The chemical problem at this site is that it is mixed. The target, 6-carboxy-5,6,7,8-tetrahydropterin synthase, offers the edge of a β-strand whose side chains alternate between greasy and polar or charged. Beside it lie a flexible chain start, a hydrophobic loop and the first turn of a helix that carries an acid. A binder has to satisfy backbone hydrogen bonds, bury aromatic surface and answer negative charge, all within one small footprint. Structures and outcomes alike are computed, not measured: each effect comes from comparing how a structure prediction model rates the interfaces.

Target sequence: MDFTNTGSVYFSEKFEFAAMHKLWNDDFTEQRNFELFGKCANPTGHGHNYIVEITIKKPIGDNLFSIADFEKIVDDELIKVVDHKNLNVDVPEFGRTNPTVENIAAFAWSKLTGKFNPVILHCVTVWETDRTYCSYYG

Starting 70-residue minibinder: MRIYAFFFDADGRLTESEASPELAAPAAPFIAKILKESPSPDRDREIQFELGGERLVIDLEPDDPRRRRR

Folding the sequences together gives this model.
Amino acid sequence: MDFTNTGSVYFSEKFEFAAMHKLWNDDFTEQRNFELFGKCANPTGHGHNYIVEITIKKPIGDNLFSIADFEKIVDDELIKVVDHKNLNVDVPEFGRTNPTVENIAAFAWSKLTGKFNPVILHCVTVWETDRTYCSYYG
Amino acid sequence: MRIYAFFFDADGRLTESEASPELAAPAAPFIAKILKESPSPDRDREIQFELGGERLVIDLEPDDPRRRRR
Repeated sequence: MDFTNTGSVYFSEKFEFAAMHKLWNDDFTEQRNFELFGKCANPTGHGHNYIVEITIKKPIGDNLFSIADFEKIVDDELIKVVDHKNLNVDVPEFGRTNPTVENIAAFAWSKLTGKFNPVILHCVTVWETDRTYCSYYG
Repeated sequence: MRIYAFFFDADGRLTESEASPELAAPAAPFIAKILKESPSPDRDREIQFELGGERLVIDLEPDDPRRRRR
């Protein structure tokens, strides 16, 4: 199969950001919060070095895709919004929604969807640790 | 940057791999764009080509994982 002239191409790049968060539900007991959120239920919060991988999809062939534009969009629309922030305090969308890895992935999708036209946003993957991650497809 | 290429047939089986210049050739235009356009050309990126259930996956990784972006 010759991939150079037909089919689809997916391009992914990993970005990093550091942020603090706390996972807590005031409707639950301390024990229930600990059972649900584990060490992320620390009352004072704690930090993670997140990895976010952004995957776009386009037809094979030379078109108007720019690596510089892609990186600038991700940086401006997502990384600058979350990097070195307290997600619970500094990001309004997390004022009433716990910044779990799943909700961070969905948030990233919401900030980036439609920003790469005509190239399609395909997937956002967020790693909170090497073993805790979520992929979101919209 | 380190370049690894993996080919998966339509049944999802890995049938070719390794850092082969010939297997990674379809990614050459993307690699050229990265080197020309990105201030951080030695970052984790992946290019996947898909046609008819077959996949060619090219991973672009830092030369030294501990020497990633500062």

In the starting model, binder strand residues 46, 48 and 50 pair through their backbones with target Ser12, Tyr10 and Ser8. Binder Phe30, on a helix, rests against target Val9, Phe11 and Phe65, while binder Arg43 and Arg45 face target Glu13. This design is the first incumbent.

## Candidate 1: p.Pro39Thr and p.Glu46Thr

Binder Pro39, in a loop, only grazes target Glu71. Binder Glu46, mid-strand, pairs with target Ser12 through its backbone. With both mutations, the candidate is predicted to bind more tightly and becomes the incumbent. Thr39 now hydrogen-bonds to Glu71 through both its backbone and its side chain, and Thr46 keeps the pairing with Ser12. The new polar contacts at 39 probably help, but the share owed to position 46 can't be separated.

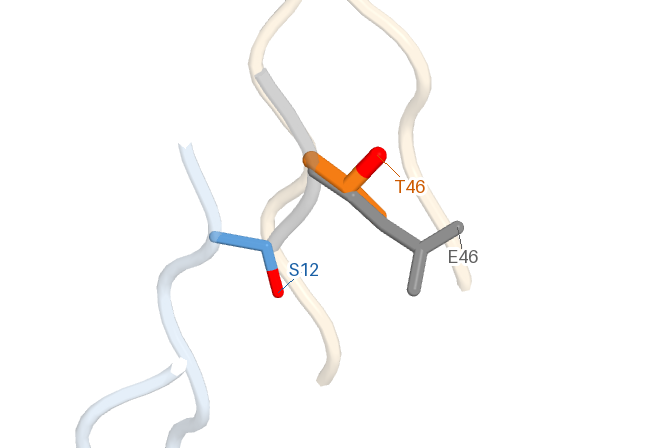
Close-up of p.Glu46Thr, with the old side chain in gray, the new one in orange and target Ser12 in blue. Here and below, any dashes link polar atoms that lie close in one sampled model; the text counts only contacts that most of the models share.

## Candidate 2: p.Phe49Leu and p.Leu51Asn

Both residues lie on the binder's pairing strand. Phe49 covers target Phe3, Val9 and Ile60; Leu51 sits against target Phe3 and Thr6. The double mutant comes out ahead in the prediction and replaces the incumbent. Leu49 gives up Ile60 but keeps the other two. The Asn51 side chain hydrogen-bonds to the backbone of target Asp2 and to Thr6, and also touches Gly7. A polar side chain plausibly suits this polar stretch better than leucine, though the two mutations were tested only together.

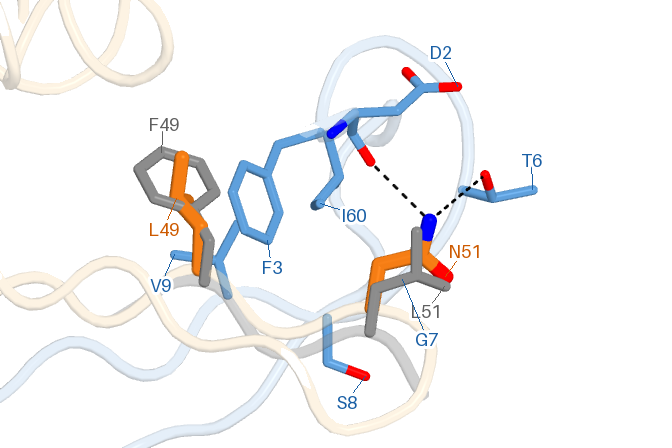
Close-up of p.Leu51Asn and p.Phe49Leu, with target Asp2, Phe3, Thr6, Gly7, Ser8, Val9 and Ile60.

## Candidate 3: p.Arg45Lys and p.Ile47Val

Binder Arg45 forms salt bridges with target Glu13 and Glu71 and lies along Phe11. Binder Ile47 makes only light contact with target Val9, Tyr10 and Phe11. The prediction barely moves, so the incumbent stays. Lys45 keeps the salt bridge to Glu13 but loses the one to Glu71, and Val47 touches what Ile47 did. Preserving the positive charge beside Glu13 may be why so little changes, even though binder Phe30 loses several contacts.

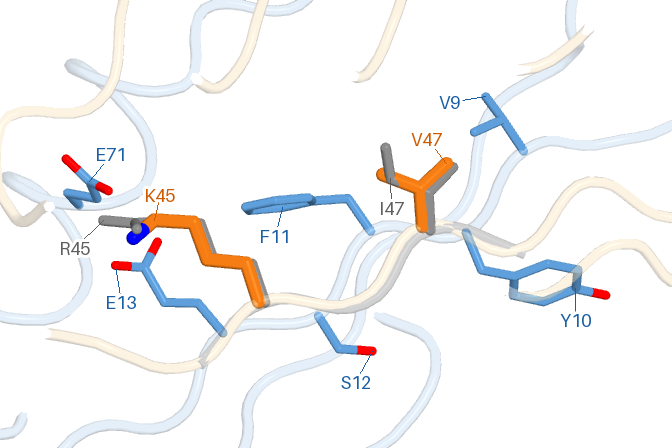
Close-up of p.Arg45Lys and p.Ile47Val, with target Val9, Tyr10, Phe11, Ser12, Glu13 and Glu71.

## Candidate 4: p.Asp44Ala and p.Arg45Lys

Binder Asp44, in the loop before the strand, pairs with target Lys14 through its backbone and leans on it; Arg45 has the roles just described. Predicted binding is essentially level with the incumbent, which is kept. Ala44 retains the backbone pairing, and Lys45 again holds Glu13 without Glu71. The aspartate side chain therefore seems to contribute little here, perhaps because the backbone does the work.

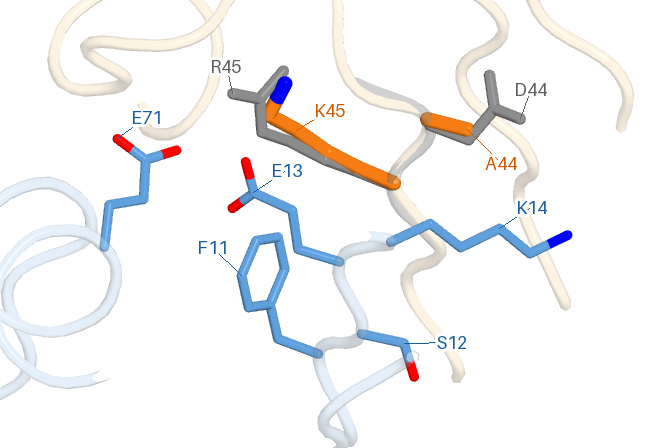
Close-up of p.Arg45Lys and p.Asp44Ala, with target Phe11, Ser12, Glu13, Lys14 and Glu71.

## Candidate 5: p.Ser40Ala and p.Gln48Arg

Binder Ser40, in a loop, brushes target Glu71. Binder Gln48, on the strand, pairs with the backbone of target Tyr10 and covers its side chain. This candidate is predicted to bind much more weakly, and the incumbent remains. Yet Arg48 keeps both contacts with Tyr10, and Ala40 still grazes Glu71 along with Glu13. The listed contacts don't explain so large a drop.

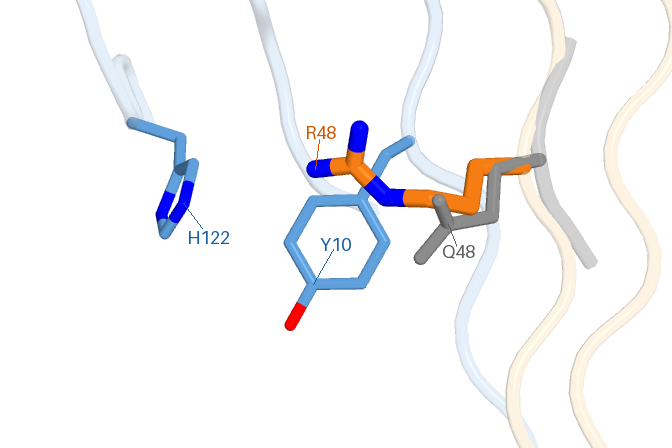
Close-up of p.Gln48Arg, with target Tyr10 and His122.

## Candidate 6: p.Tyr4Val and p.Gln48Arg

Binder Tyr4, on the first strand, has no lasting contact with the target; Gln48 again pairs with target Tyr10. The outcome is a near tie, and the incumbent holds. Val4 stays clear of the target, while Arg48 preserves the Tyr10 contacts. Arginine at 48 is thus tolerable in this setting, which shifts suspicion for candidate 5 toward p.Ser40Ala or its combination with Arg48.

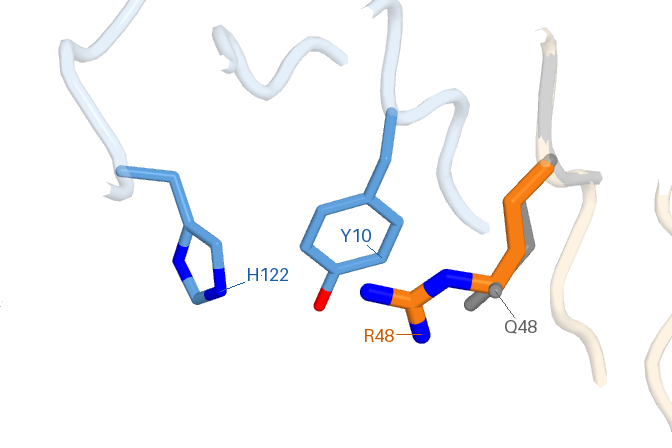
Close-up of p.Gln48Arg, with target Tyr10 and His122.

## Candidate 7: p.Pro26Leu and p.Arg43His

Binder Pro26, on the helix, rests on target Phe3. Binder Arg43, in a loop, forms a salt bridge with target Glu13 and lies against Phe15. The pair comes out behind in the prediction, so the incumbent stays. Leu26 turns to Ile60 instead, and binder Phe7 and Leu49 also lose Phe3. His43 keeps a hydrogen bond to Glu13 but not the salt bridge. Weaker charge pairing and a less covered Phe3 are both plausible causes.

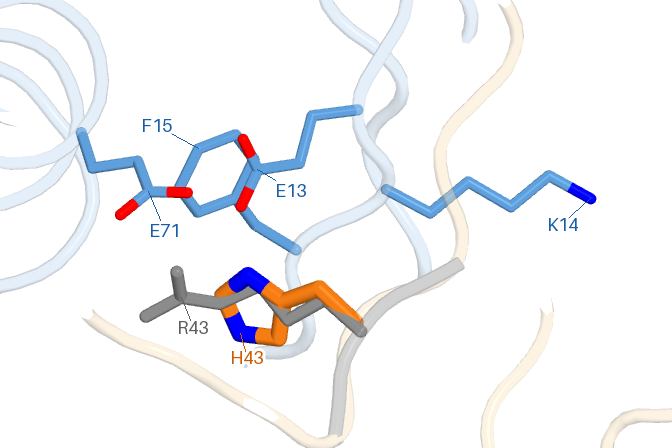
Close-up of p.Arg43His, with target Glu13, Lys14, Phe15 and Glu71.

## Candidate 8: p.Thr46Glu and p.Gln48Arg

The first mutation restores the starting glutamate at binder position 46, where Thr46 pairs with target Ser12; the second again replaces Gln48, opposite target Tyr10. Predicted binding falls steeply, and the incumbent is unchanged. The model finds no placement reliable enough to read contacts from. Because Arg48 was tolerated in candidate 6, Glu46 is the likelier burden, alone or beside Arg48.

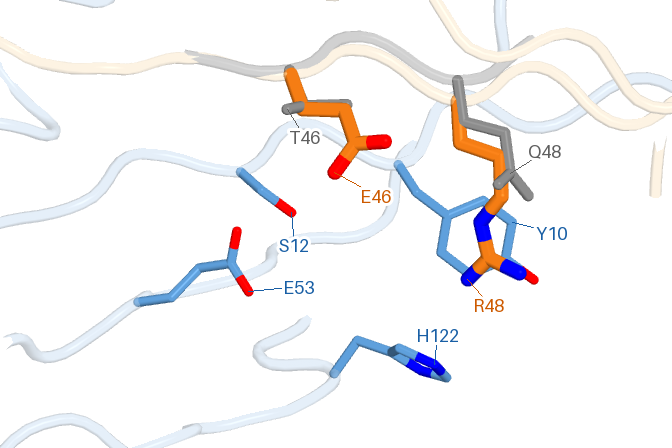
Close-up of p.Gln48Arg and p.Thr46Glu, with target Tyr10, Ser12, Glu53 and His122.

## Candidate 9: p.Phe30Leu and p.Glu50Lys

Binder Phe30 fills the space between target Val9, Phe11, Phe65 and Ile67. Binder Glu50 pairs with target Ser8 through its backbone and hydrogen-bonds to Tyr10. The candidate is predicted to bind far more weakly, leaving the incumbent in place. Neither Leu30 nor Lys50 holds a steady contact with the target. Losing an aromatic ring and reversing a charge could each contribute; the pairing hides which matters more.

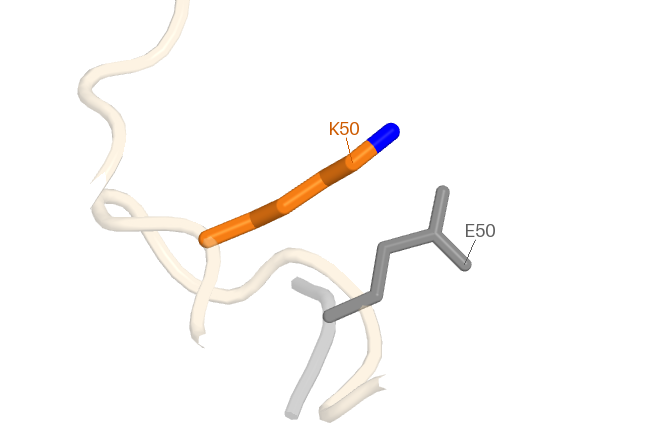
Close-up of p.Glu50Lys, with the old binder laid onto the new pose and no target residue close enough to be drawn.

## Candidate 10: p.Leu23Gln and p.Ile47Leu

Binder Leu23, on the helix, makes no lasting contact with the target, and Ile47 lightly touches target Val9, Tyr10 and Phe11. The prediction shows no meaningful difference, so the incumbent carries on. Gln23 reaches target Met1, Leu47 keeps light contact with Val9 and Tyr10, and binder Arg43 adds a salt bridge to Glu71. Binder Phe30 loses Phe11, Phe65 and Ile67, so gains and losses may offset each other.

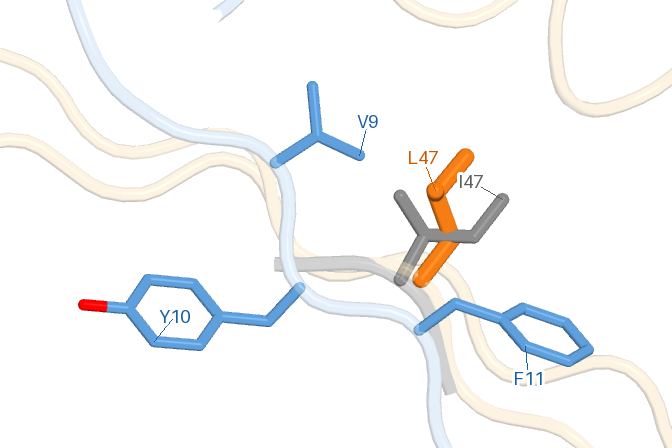
Close-up of p.Ile47Leu, with target Val9, Tyr10 and Phe11.

## Candidate 11: p.Glu16Asp and p.Ile47Gly

Binder Glu16, on the second strand, barely reaches target Met1; Ile47 has the same light contacts as before. This one falls far behind in the prediction, and the incumbent stands. No trustworthy pose emerges, so there are no new contacts to weigh. Glycine removes the whole hydrophobic side chain that valine and leucine largely preserve, which makes it the likelier cause, though Asp16 is not cleared.

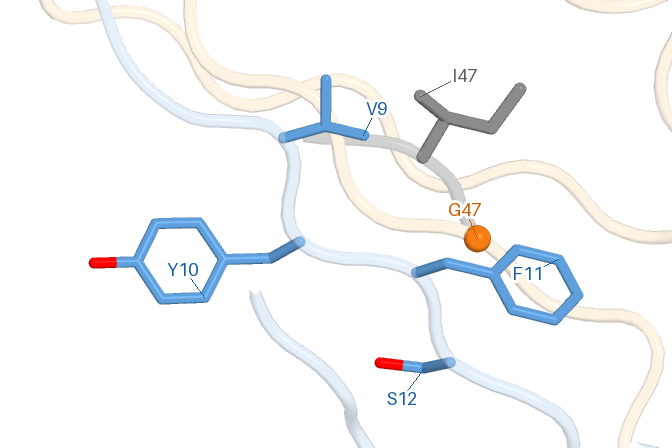
Close-up of p.Ile47Gly, with the variant laid onto the earlier design's pose and target Val9, Tyr10, Phe11 and Ser12.

## Candidate 12: p.Glu37Asn and p.Asn51Arg

The binder's Glu37 side chain, on the helix, hydrogen-bonds to the backbone of target Ile67 and Ala68. Asn51 bonds to the Asp2 backbone and to Thr6. Together the mutations are predicted to weaken binding severely, and the incumbent is retained. The modelled complex has no dependable arrangement. Asparagine is shorter and uncharged, and arginine is much bulkier than the residue it replaces; either change could disrupt the fit.

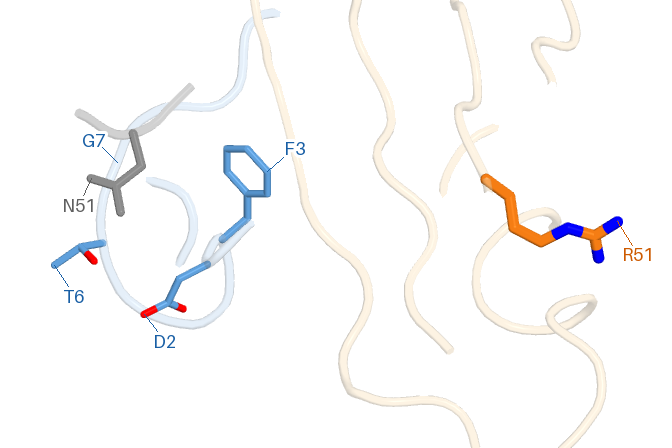
Close-up of p.Asn51Arg, with the variant laid onto the earlier design's pose and target Asp2, Phe3, Thr6 and Gly7.

## Candidate 13: p.Phe7Tyr and p.Asp44Tyr

Binder Phe7, on the first strand, lies against target Met1 and Phe3, and Asp44 pairs with the backbone of target Lys14. Predicted binding is much weaker, so the incumbent survives. Again the model gives no firm pose. Alanine was tolerated at 44, so loss of the aspartate alone is an unlikely culprit; the bulk of Tyr44 or the added hydroxyl at 7 may be.

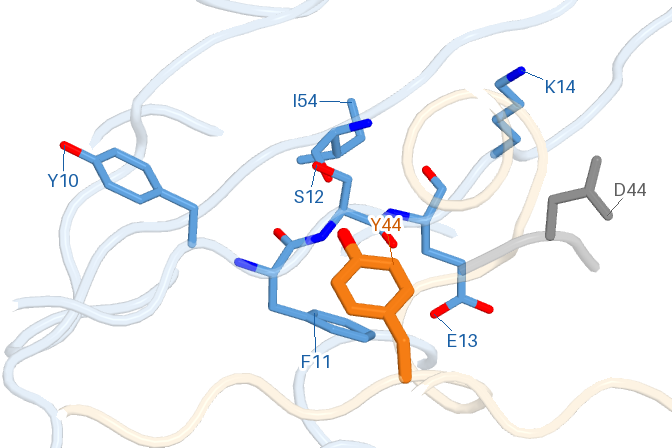
Close-up of p.Asp44Tyr, with the variant laid onto the earlier design's pose and target Tyr10, Phe11, Ser12, Glu13, Lys14 and Ile54.

## Candidate 14: p.Thr46Ile and p.Ile47Val

Binder Thr46 pairs with target Ser12 through its backbone, next to the lightly touching Ile47. The double mutant comes out far behind in the prediction, and the incumbent does not change. No contacts can be read with confidence. Val47 was harmless in candidate 3, so suspicion falls on Ile46, which swaps a polar side chain for a greasy one.

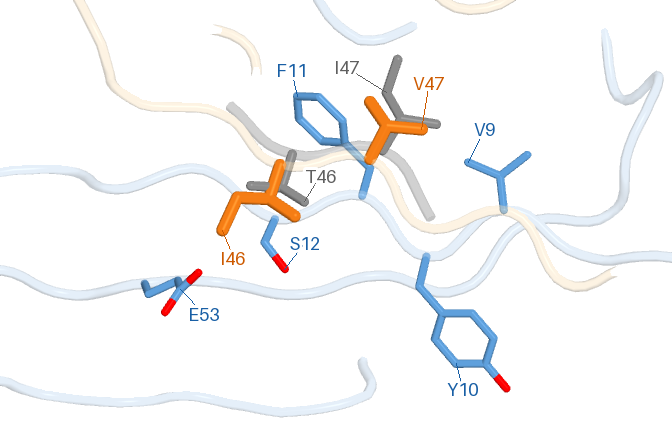
Close-up of p.Thr46Ile and p.Ile47Val, with target Val9, Tyr10, Phe11, Ser12 and Glu53.

## Candidate 15: p.Arg43Glu and p.Arg45His

Binder Arg43 and Arg45 both form salt bridges with target Glu13, and Arg45 also reaches Glu71. Replacing them is predicted to cost a great deal of affinity; the incumbent remains. Glu43 still sits beside Glu13, while His45 keeps only a hydrogen bond to it. Placing a negative charge next to another, with less positive charge nearby, is a likely reason.

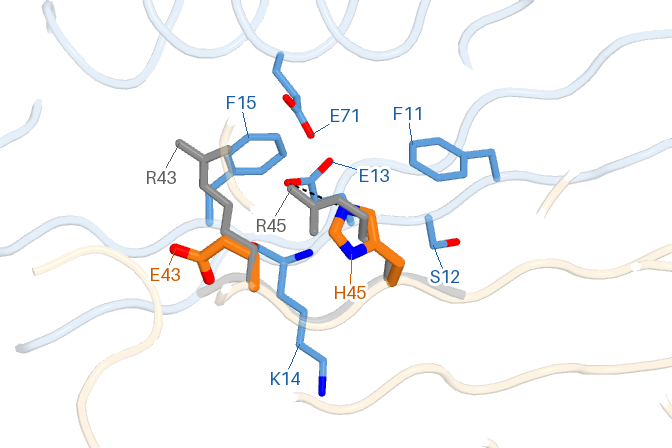
Close-up of p.Arg45His and p.Arg43Glu, with target Phe11, Ser12, Glu13, Lys14, Phe15 and Glu71.

## Candidate 16: p.Phe30Ala and p.Glu37Ala

Here binder Phe30, set against target Val9, Phe11, Phe65 and Ile67, is changed along with Glu37, which bonds to the backbone of Ile67 and Ala68. Binding is predicted to weaken drastically, and the incumbent is kept. Ala30 has no steady contact, and Ala37 merely skims Ile67. The small side chains supply neither the aromatic bulk nor the hydrogen bonds, but the two losses can't be weighed separately.

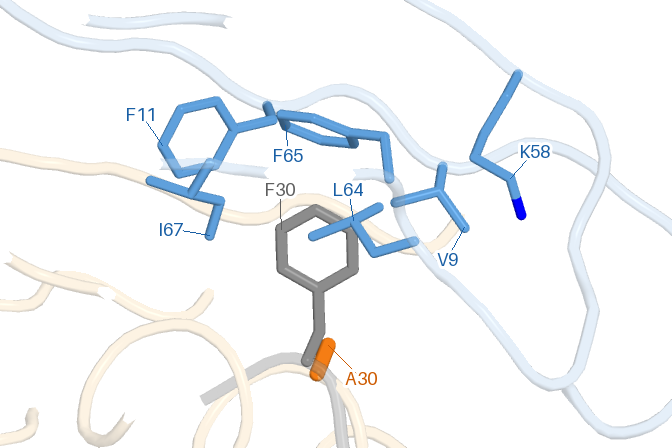
Close-up of p.Phe30Ala, with target Val9, Phe11, Lys58, Leu64, Phe65 and Ile67.

## Candidate 17: p.Arg45Gln and p.Glu50Asn

Binder Arg45 bridges target Glu13 and Glu71; Glu50 pairs with the Ser8 backbone and hydrogen-bonds to Tyr10. The prediction puts this candidate far behind, so the incumbent holds its place. Gln45 still hydrogen-bonds to both glutamates, but without a charge. Asn50 keeps the Ser8 pairing and loses the bond to Tyr10. Since lysine was tolerated at 45, the missing positive charge may matter, with Asn50 a possible contributor.

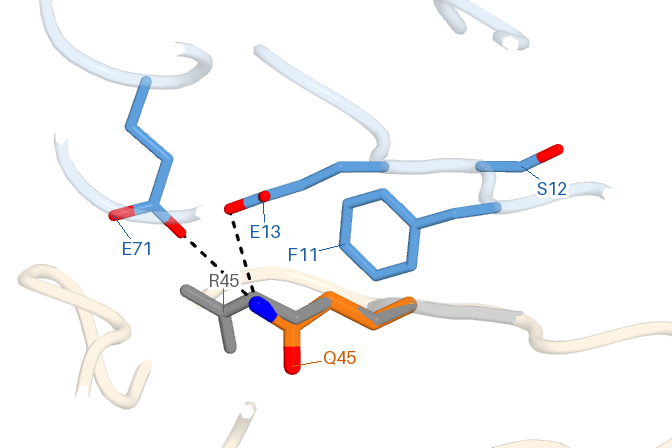
Close-up of p.Arg45Gln, with target Phe11, Ser12, Glu13 and Glu71.

## Candidate 18: p.Lys33Leu and p.Glu50Gln

The side chain of binder Lys33, on the helix, hydrogen-bonds to the backbone of target Phe65 and lies against Phe65 and Ile67; Glu50 acts as before. The candidate is predicted to bind more weakly, and the incumbent stays. Leu33 touches only Ile67. Gln50 keeps the Ser8 pairing but not the bond to Tyr10. Fewer polar contacts at both positions are the probable reason.

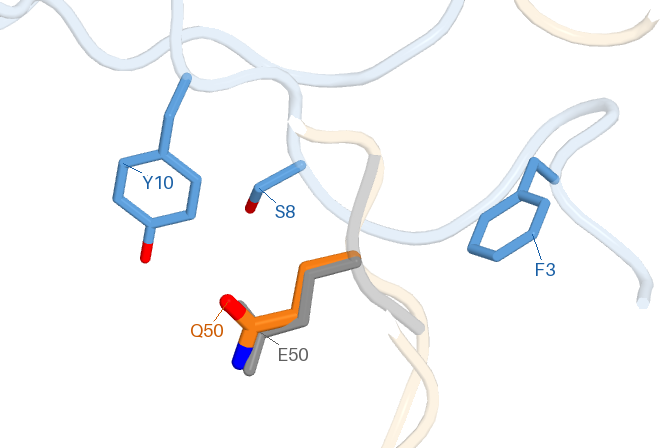
Close-up of p.Glu50Gln, with target Phe3, Ser8 and Tyr10.

## The overall best

Candidate 2 is the best design overall and is predicted to bind more tightly than the start. It carries p.Pro39Thr, p.Glu46Thr, p.Phe49Leu and p.Leu51Asn.

Final sequence: MRIYAFFFDADGRLTESEASPELAAPAAPFIAKILKESTSPDRDRTIQLENGGERLVIDLEPDDPRRRRR

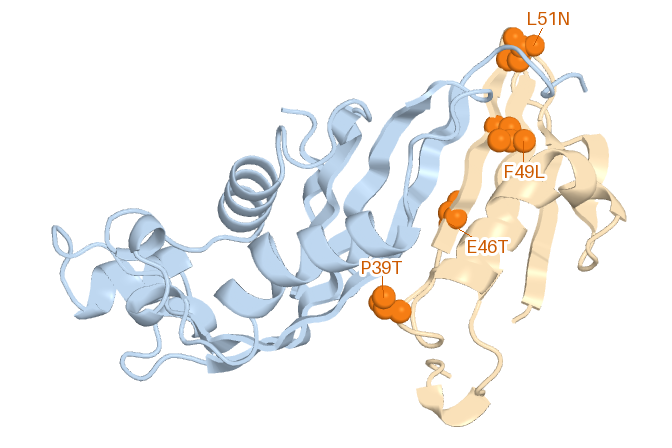
The whole final complex, with the target in pale blue, the binder in pale orange and the side chains that differ from the start as orange spheres.

## What this target wants from a binder

The predictions favor a binder strand that pairs with target Ser8, Tyr10 and Ser12, with well-chosen side chains around it. Position 46 favors threonine: glutamate and isoleucine both accompany steep losses. Position 47 accepts isoleucine, valine or leucine, but probably not glycine. Position 51 favors asparagine, which can bond near target Asp2 and Thr6; arginine looks risky there.

Facing target Glu13, positive charge is favored. Arginine or lysine serves at 45, and arginine is the safest choice at 43, where glutamate is best avoided. On the helix, the predictions favor phenylalanine at 30, glutamate at 37 and lysine at 33. Glutamate is also favored at 50, since lysine, asparagine and glutamine all appear in weaker candidates. Threonine at 39 is a reasonable partner for target Glu71.

Some positions are more forgiving: 44 accepts alanine, though perhaps not tyrosine, and 48 accepts arginine in at least one setting. Most of these lessons come from paired mutations, so they are leanings, and whether any of these designs really binds is unknown.